# A helical minibinder against an actinomycete ester cyclase

The starting design was a 71-residue minibinder that laid two helices across the strands of its target, an ester cyclase from Actinomycetes. All structures here, and every gain, loss or tie in binding, were computed rather than measured.

Target sequence: MTPVLKRLLDLWQRPVVAGPDAEAAFREVYADPVTVNGTPMSVADLVQRARMLQGAFTELRMEVVHDYELPSRIVVAFFMHGRHTGPLVTTAGTVPATGRQVTQRITDILTLTDGRISDIWVISDDLGLLQQLDAVRLA

Starting binder sequence: MSALEKFLMDKLAQLQKQKRAIKADIAEMAASGDDDDEKRKLIRVLNIIVGEIDEFEKPIKKLIEKIKKKQ

The predicted pose of the binder on its target:
Amino acid sequence: MTPVLKRLLDLWQRPVVAGPDAEAAFREVYADPVTVNGTPMSVADLVQRARMLQGAFTELRMEVVHDYELPSRIVVAFFMHGRHTGPLVTTAGTVPATGRQVTQRITDILTLTDGRISDIWVISDDLGLLQQLDAVRLA
Amino acid sequence: MSALEKFLMDKLAQLQKQKRAIKADIAEMAASGDDDDEKRKLIRVLNIIVGEIDEFEKPIKKLIEKIKKKQ
């Protein structure tokens, strides 16, 4: 695992996100802006997204299953583990804390420009996450 | 359209957009004509990810179909 990937995972798992230095820490890893799933996002937007994640889940841990690393490209498959202890905001509404343990499968395809992540495809099992939270009912 | 149906359709559209982008990347690398081992391995990894996207799409499509049958 390269230093970039280690720093990336640390940013999303650790309390630096809540502190006043979060944007500076993110700028060490990410271009500003960075393209995420085809849409440009500022570093400030990413920090807010990380804060929302840490507000929704405690005991966050990213378990790397596979990584394939090239100088300008990283593919990493991992499980996000956490306990749902705060509100989870989705496009379908907010899921209030359930107390449930979850494991979500995620794959990131990262493009690096000048040593920083400039483009991200995030492929995640979002329905599976909501099903683990009992937030999806048929009929 | 219900909030659940809209969420499912939005996630399906996102997965389809990701799959299109990855397939375009594969096609571009394949068309370059270089016989590079790193390029070939990256293409194989990206094809595995396309398969992963297909697996995430399946339960979403099934739920959308069930919702539409009840309408």

In the middle of the interface, the binder's Ile22, Leu46, Ile49 and Ile53 covered a hydrophobic patch formed by the target's Ile109 and Ile123. Near the turn between the helices, the binder met the target's Tyr68, Leu70 and Arg73. At the opposite end, its Phe7, Leu8, Ile60 and Leu63 gathered around the target helix carrying Leu127 and Leu130. Salt bridges reached the target's Arg73, Arg105 and Asp126.

## The central strands and their flanks

Predicted affinity decreased following Leu46Ile, the first trial, with the starting design as reference. Leu46, on the binder's second helix, had rested against the target's Ile109, whereas isoleucine only grazed Arg73. The binder's Gln18 and Ile49 also lost their packing against target Ile123. Branching closer to the backbone probably left the side chain poorly shaped to reach the hydrophobic patch. The starting design remained the current lead.

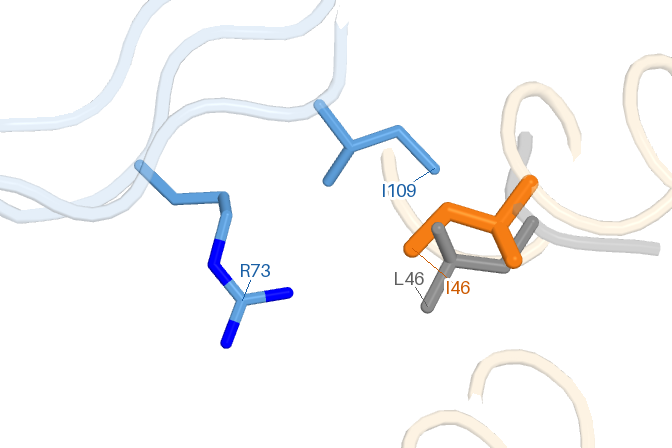
Leu46Ile beside target Arg73 and Ile109, with the old side chain in gray, the new one in orange and target residues in blue. The close-ups each come from a single predicted structure, whose polar contacts are dashed; the discussion ignores those that don't recur across predictions.

With Lys17Asn, the binder was expected to bind about as tightly as the current lead. Lys17, on the first helix, had donated a hydrogen bond to the backbone of the target's loop residue Asn37. The shorter asparagine gave this up and merely brushed Trp121, suggesting that the bond was worth little. The substitution was not kept.

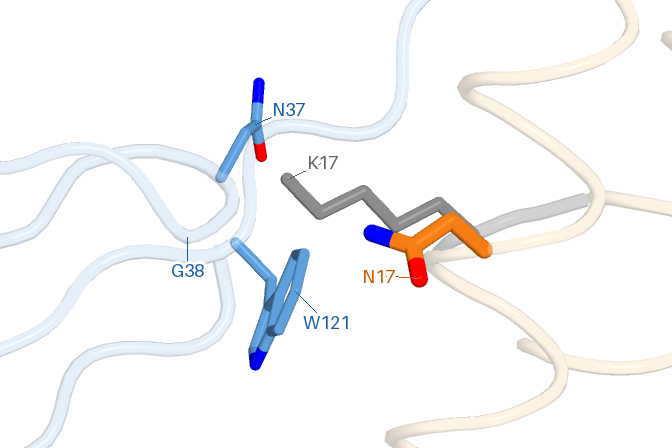
Lys17Asn with target Asn37, Gly38 and Trp121.

As for Asp25Phe, the binder ended up binding far worse in the prediction. Asp25, on the first helix, had formed a salt bridge with the target's Arg73. Phenylalanine lay against that arginine but could not balance its charge. Binder Leu42 also lost contact with Arg73, and binder Ile49 with target Ile109, so the cost plausibly combined a missing charge pair with disturbed packing nearby. Aspartate stayed.

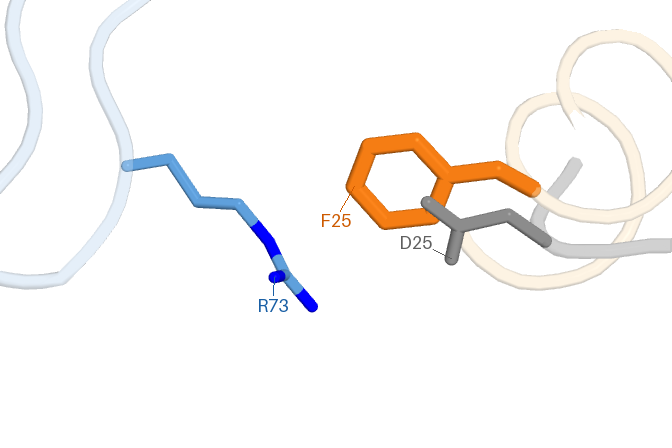
Asp25Phe next to target Arg73.

The variant combining Ile22Arg and Leu42Phe, modelled in complex with the target, was seemingly a weaker binder and was dropped. Arginine still reached the target's Ile109, but brought a charge to a hydrophobic spot. Phenylalanine kept leucine's contact with target Arg73 while trading Tyr68 for Leu70. Along the binder's first helix, Gln18 lost its hydrogen bond to target Asn37, and Ala21 came away from target Trp121. Either substitution, or both, could have been responsible.

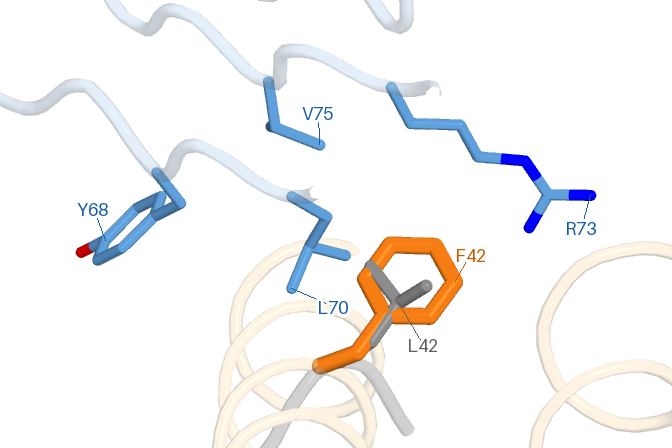
Leu42Phe among target Tyr68, Leu70, Arg73 and Val75.

With Lys17Glu in place, the target was predicted to be engaged about as well as by the current lead. Glutamate lost the bond to target Asn37 and found no lasting partner, while binder Phe7 gained contact with target Asp126 and binder Lys11 bonded to the backbone of target Ser124. Lysine was retained, though tolerance of a charge reversal again suggested a minor role.

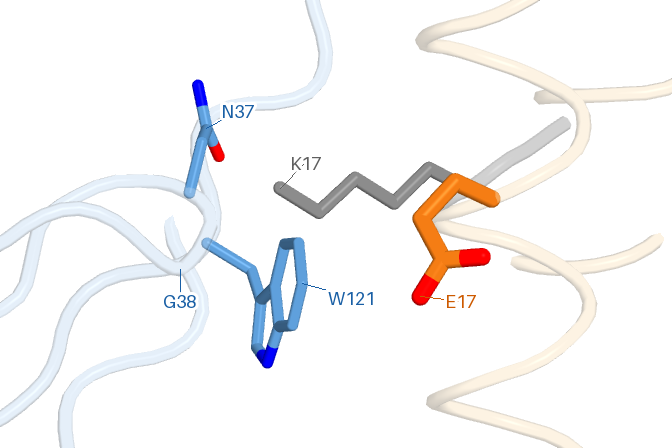
Lys17Glu with target Asn37, Gly38 and Trp121.

## The second helix along the sheet

Introducing Glu52Phe left computed binding essentially intact. The binder's Glu52 had made a salt bridge with target Arg105 and a hydrogen bond to Thr107, and phenylalanine only skimmed both. Unlike the pair at Arg73, this salt bridge seemed dispensable, perhaps because it barely repaid the cost of pulling water away from the charges. The current lead was unchanged.

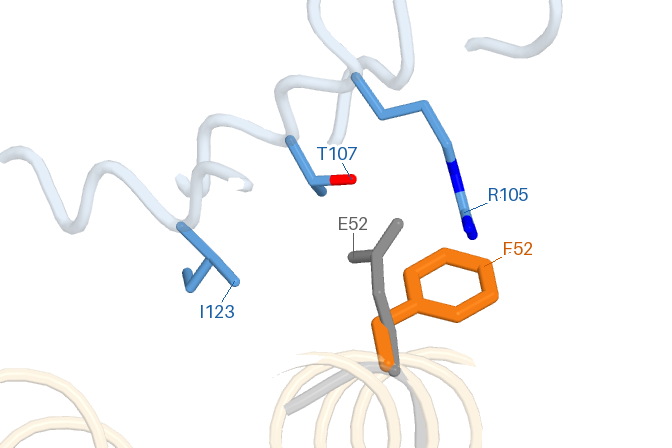
Glu52Phe near target Arg105, Thr107 and Ile123.

Relative to the current lead, modelled affinity fell after Phe56Trp. Tryptophan occupied the same site as phenylalanine, against the target's Arg105, Ile123, Ser124 and Asp125. Further along the helix, however, binder Leu46 separated from target Ile109, and binder Ile49 from Ile123. The larger ring may have propped the helix away from the sheet, and it was not adopted.

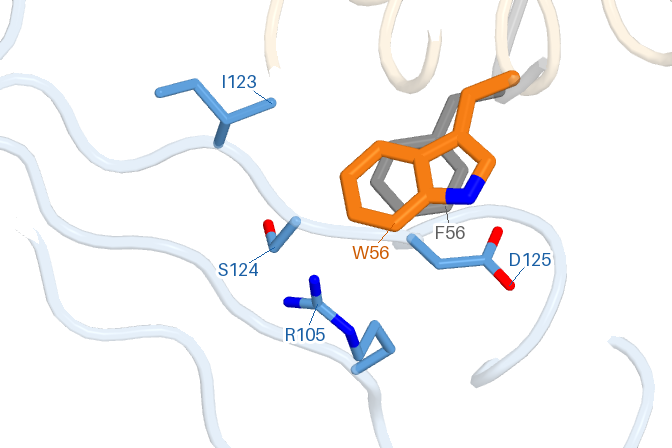
Phe56Trp against target Arg105, Ile123, Ser124 and Asp125.

With Leu46Met, binding was expected to be about as tight as before. Methionine preserved the contact with target Ile109 that isoleucine had lost. This fitted the idea that the position needed hydrophobic reach, which a flexible, unbranched chain could supply as well as leucine. With no advantage to the swap, Leu46 stayed.

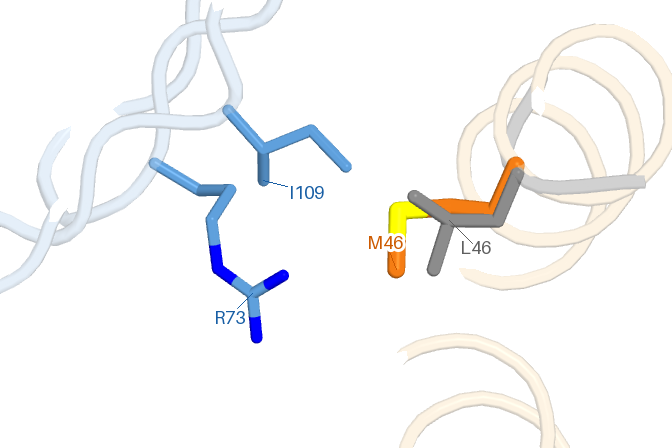
Leu46Met beside target Arg73 and Ile109.

## The binder's ends and the target's helix and loops

As for Phe7Trp, the binder came out with better predicted binding. Phe7, near the start of the first helix, had touched the target's Ala92 and Leu130. Tryptophan held on to both and extended to Asp126 and Leu127. Its broader ring presumably filled more of the space between the target's loop and helix, and no contacts were lost elsewhere. This variant became the current lead.

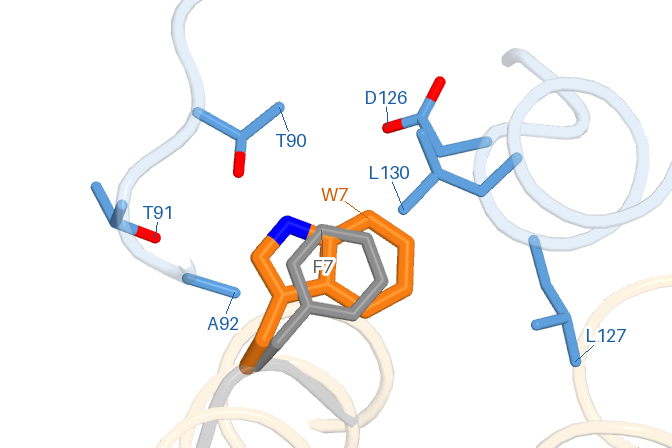
Phe7Trp among target Ala92, Asp126, Leu127 and Leu130.

Modelled on the target, the variant adding Ala3Pro and Lys62Arg seemed no different as a binder from the new lead. Proline settled against target Ala92, which alanine had hardly reached, but binder Leu4 lost contact with target Val136. Neither lysine nor arginine at position 62 engaged the target steadily. Proline is often tolerated in a helix's first turn, and the small gain and loss may have cancelled. Neither substitution was carried forward.

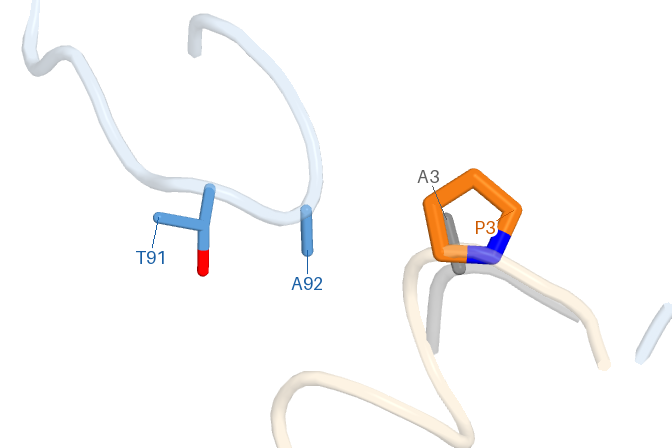
Ala3Pro beside target Thr91 and Ala92.

With Lys66Gln in place, the target was held about as well as by the current lead, according to the prediction. Lys66, near the binder's C-terminus, had leaned on target Leu138, and the shorter glutamine made only glancing contact. This peripheral packing apparently mattered little, and the lead stood.

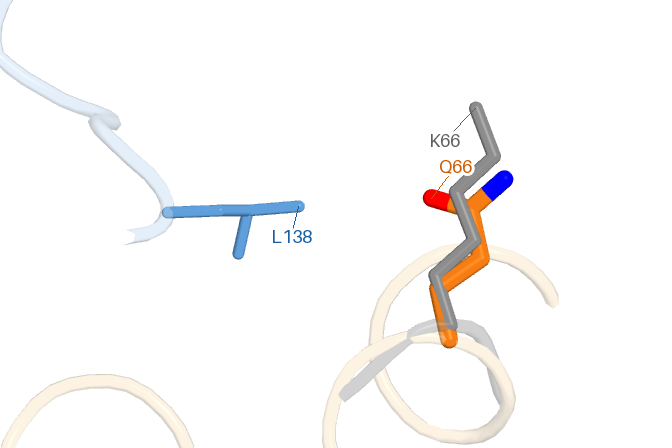
Lys66Gln next to target Leu138.

## From the middle of the sheet to its edges

Introducing Ile53Met lowered predicted binding to the target. Both side chains contacted target Ile123, but with methionine, binder Gln18 lost its packing there and binder Leu42 parted from target Arg73. The compact isoleucine may have seated the helices better than a longer, more flexible chain, although the local contact alone did not explain the result. Ile53 was retained.

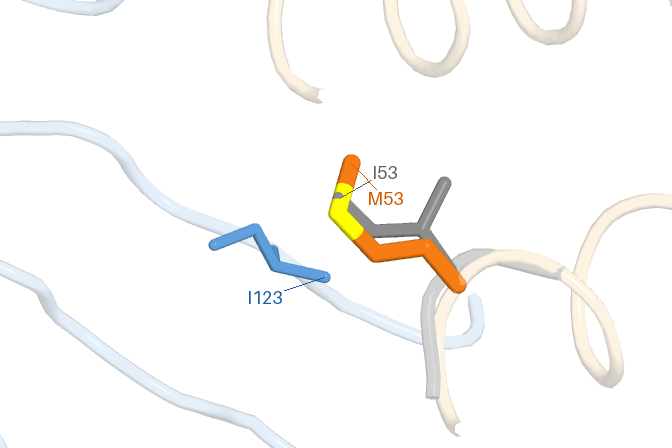
Ile53Met against target Ile123.

Computed affinity was maintained following Lys41Arg, with the current lead as reference. Both residues lay against the target's Tyr68, as long, positively charged side chains often do with aromatic rings. The surrounding contacts were unaffected, and lysine stayed.

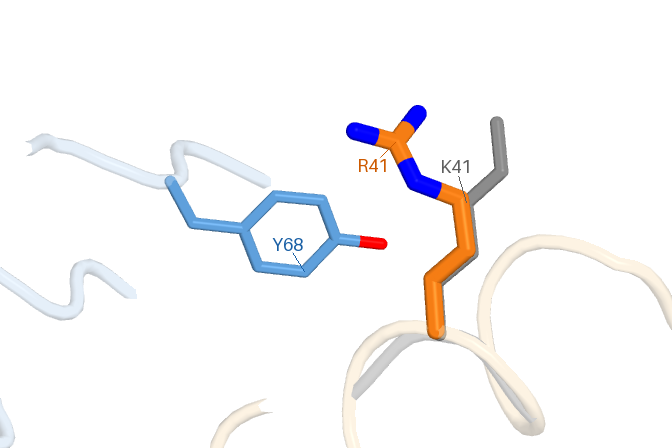
Lys41Arg beside target Tyr68.

With Asp25Glu, the binder was expected to hold the target about as tightly as before. Glutamate preserved the salt bridge with target Arg73, although binder Leu42 lost contact with that arginine and binder Lys17 lost its bond to target Asn37. Both losses had also accompanied Asp25Phe, making the missing charge or the bulky ring a likelier cause of that large drop. The lead kept aspartate.

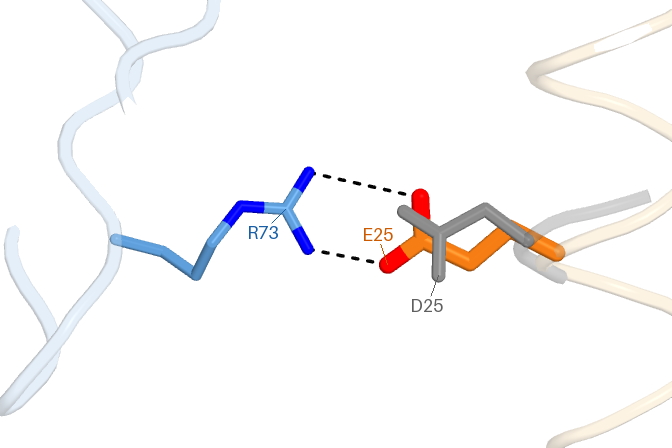
Asp25Glu next to target Arg73.

As for Leu42Tyr, the modelled binder ended up binding about as well as the current lead. Leucine had contacted the target's Tyr68 and Arg73, while tyrosine lay against Leu70, Arg73 and Val75 and hydrogen-bonded to the arginine. Meanwhile, the backbone hydrogen bond between binder Glu38 and target Tyr68 disappeared, possibly offsetting the gains. The substitution was set aside.

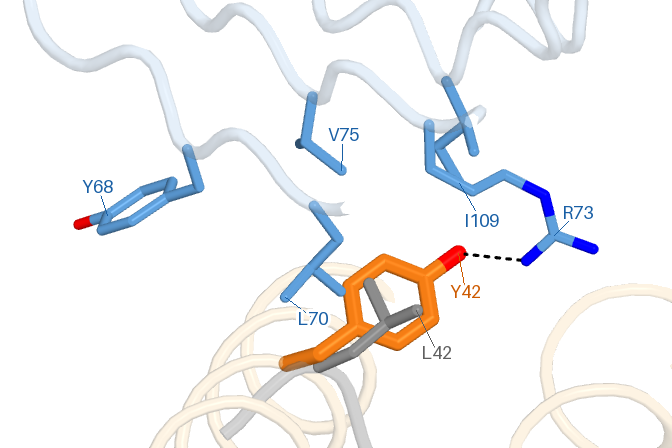
Leu42Tyr among target Tyr68, Leu70, Arg73, Val75 and Ile109.

The variant carrying Glu38Asp and Glu52Val, modelled in complex with the target, appeared to be a stronger binder than the current lead. Asp38 kept glutamate's backbone hydrogen bond with target Tyr68 and its contact with Leu70, which binder Leu42 now reached as well. Val52 gave up the polar bonds to target Arg105 and Thr107, scarcely meeting the arginine, and binder Glu55 took over the salt bridge. Closer packing at Leu70 or a better-placed partner for Arg105 could have helped, but neither substitution was tested alone. Both were kept.

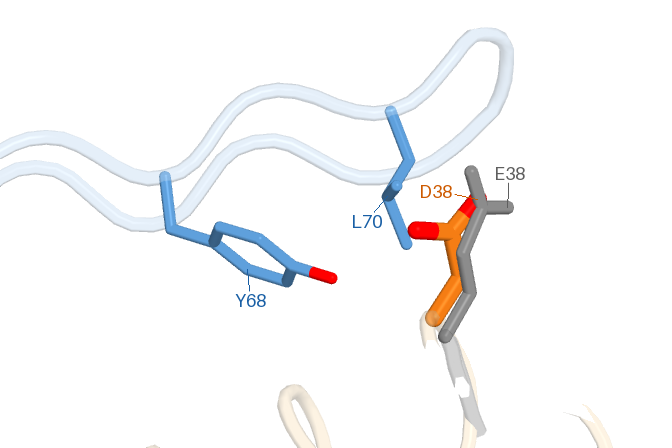
Glu38Asp beside target Tyr68 and Leu70.

## The interface as a whole

The best design carried Phe7Trp, Glu38Asp and Glu52Val. It was predicted to bind better than the starting design, with a confidently modelled interface.

Final binder sequence: MSALEKWLMDKLAQLQKQKRAIKADIAEMAASGDDDDDKRKLIRVLNIIVGVIDEFEKPIKKLIEKIKKKQ

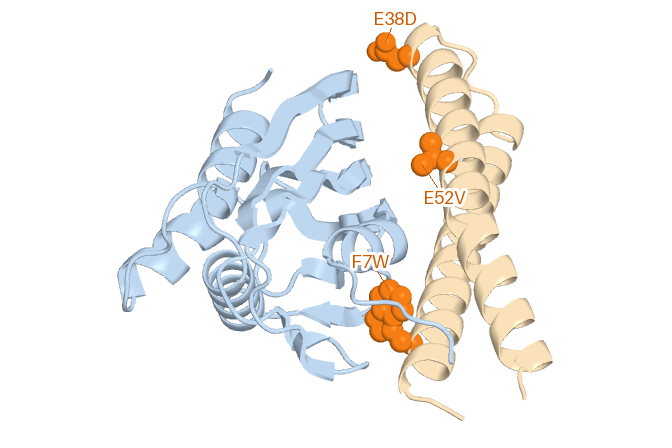
The final complex, with the target in pale blue, the binder in pale orange and the side chains changed from the start as orange spheres.

The predictions favored a closely fitted hydrophobic centre over the target's Ile109 and Ile123, built from binder Ile22, Ile49, Ile53, Phe56 and either leucine or methionine at 46. They also favored tryptophan at binder position 7, between target Ala92 and the Leu127 helix, and an acidic residue at 25 facing Arg73. Binder Asp38 and Val52 were favored as a pair, with Glu55 meeting target Arg105. Binder positions 3, 17, 41, 62 and 66 tolerated the substitutions tried, and 42 accepted tyrosine.

The predictions argued most strongly against replacing the acid at 25 with phenylalanine. They also disfavored isoleucine at 46, methionine at 53, tryptophan at 56, and arginine at 22 combined with phenylalanine at 42. Extra bulk was favored only where it reached more of the target without costing contacts elsewhere.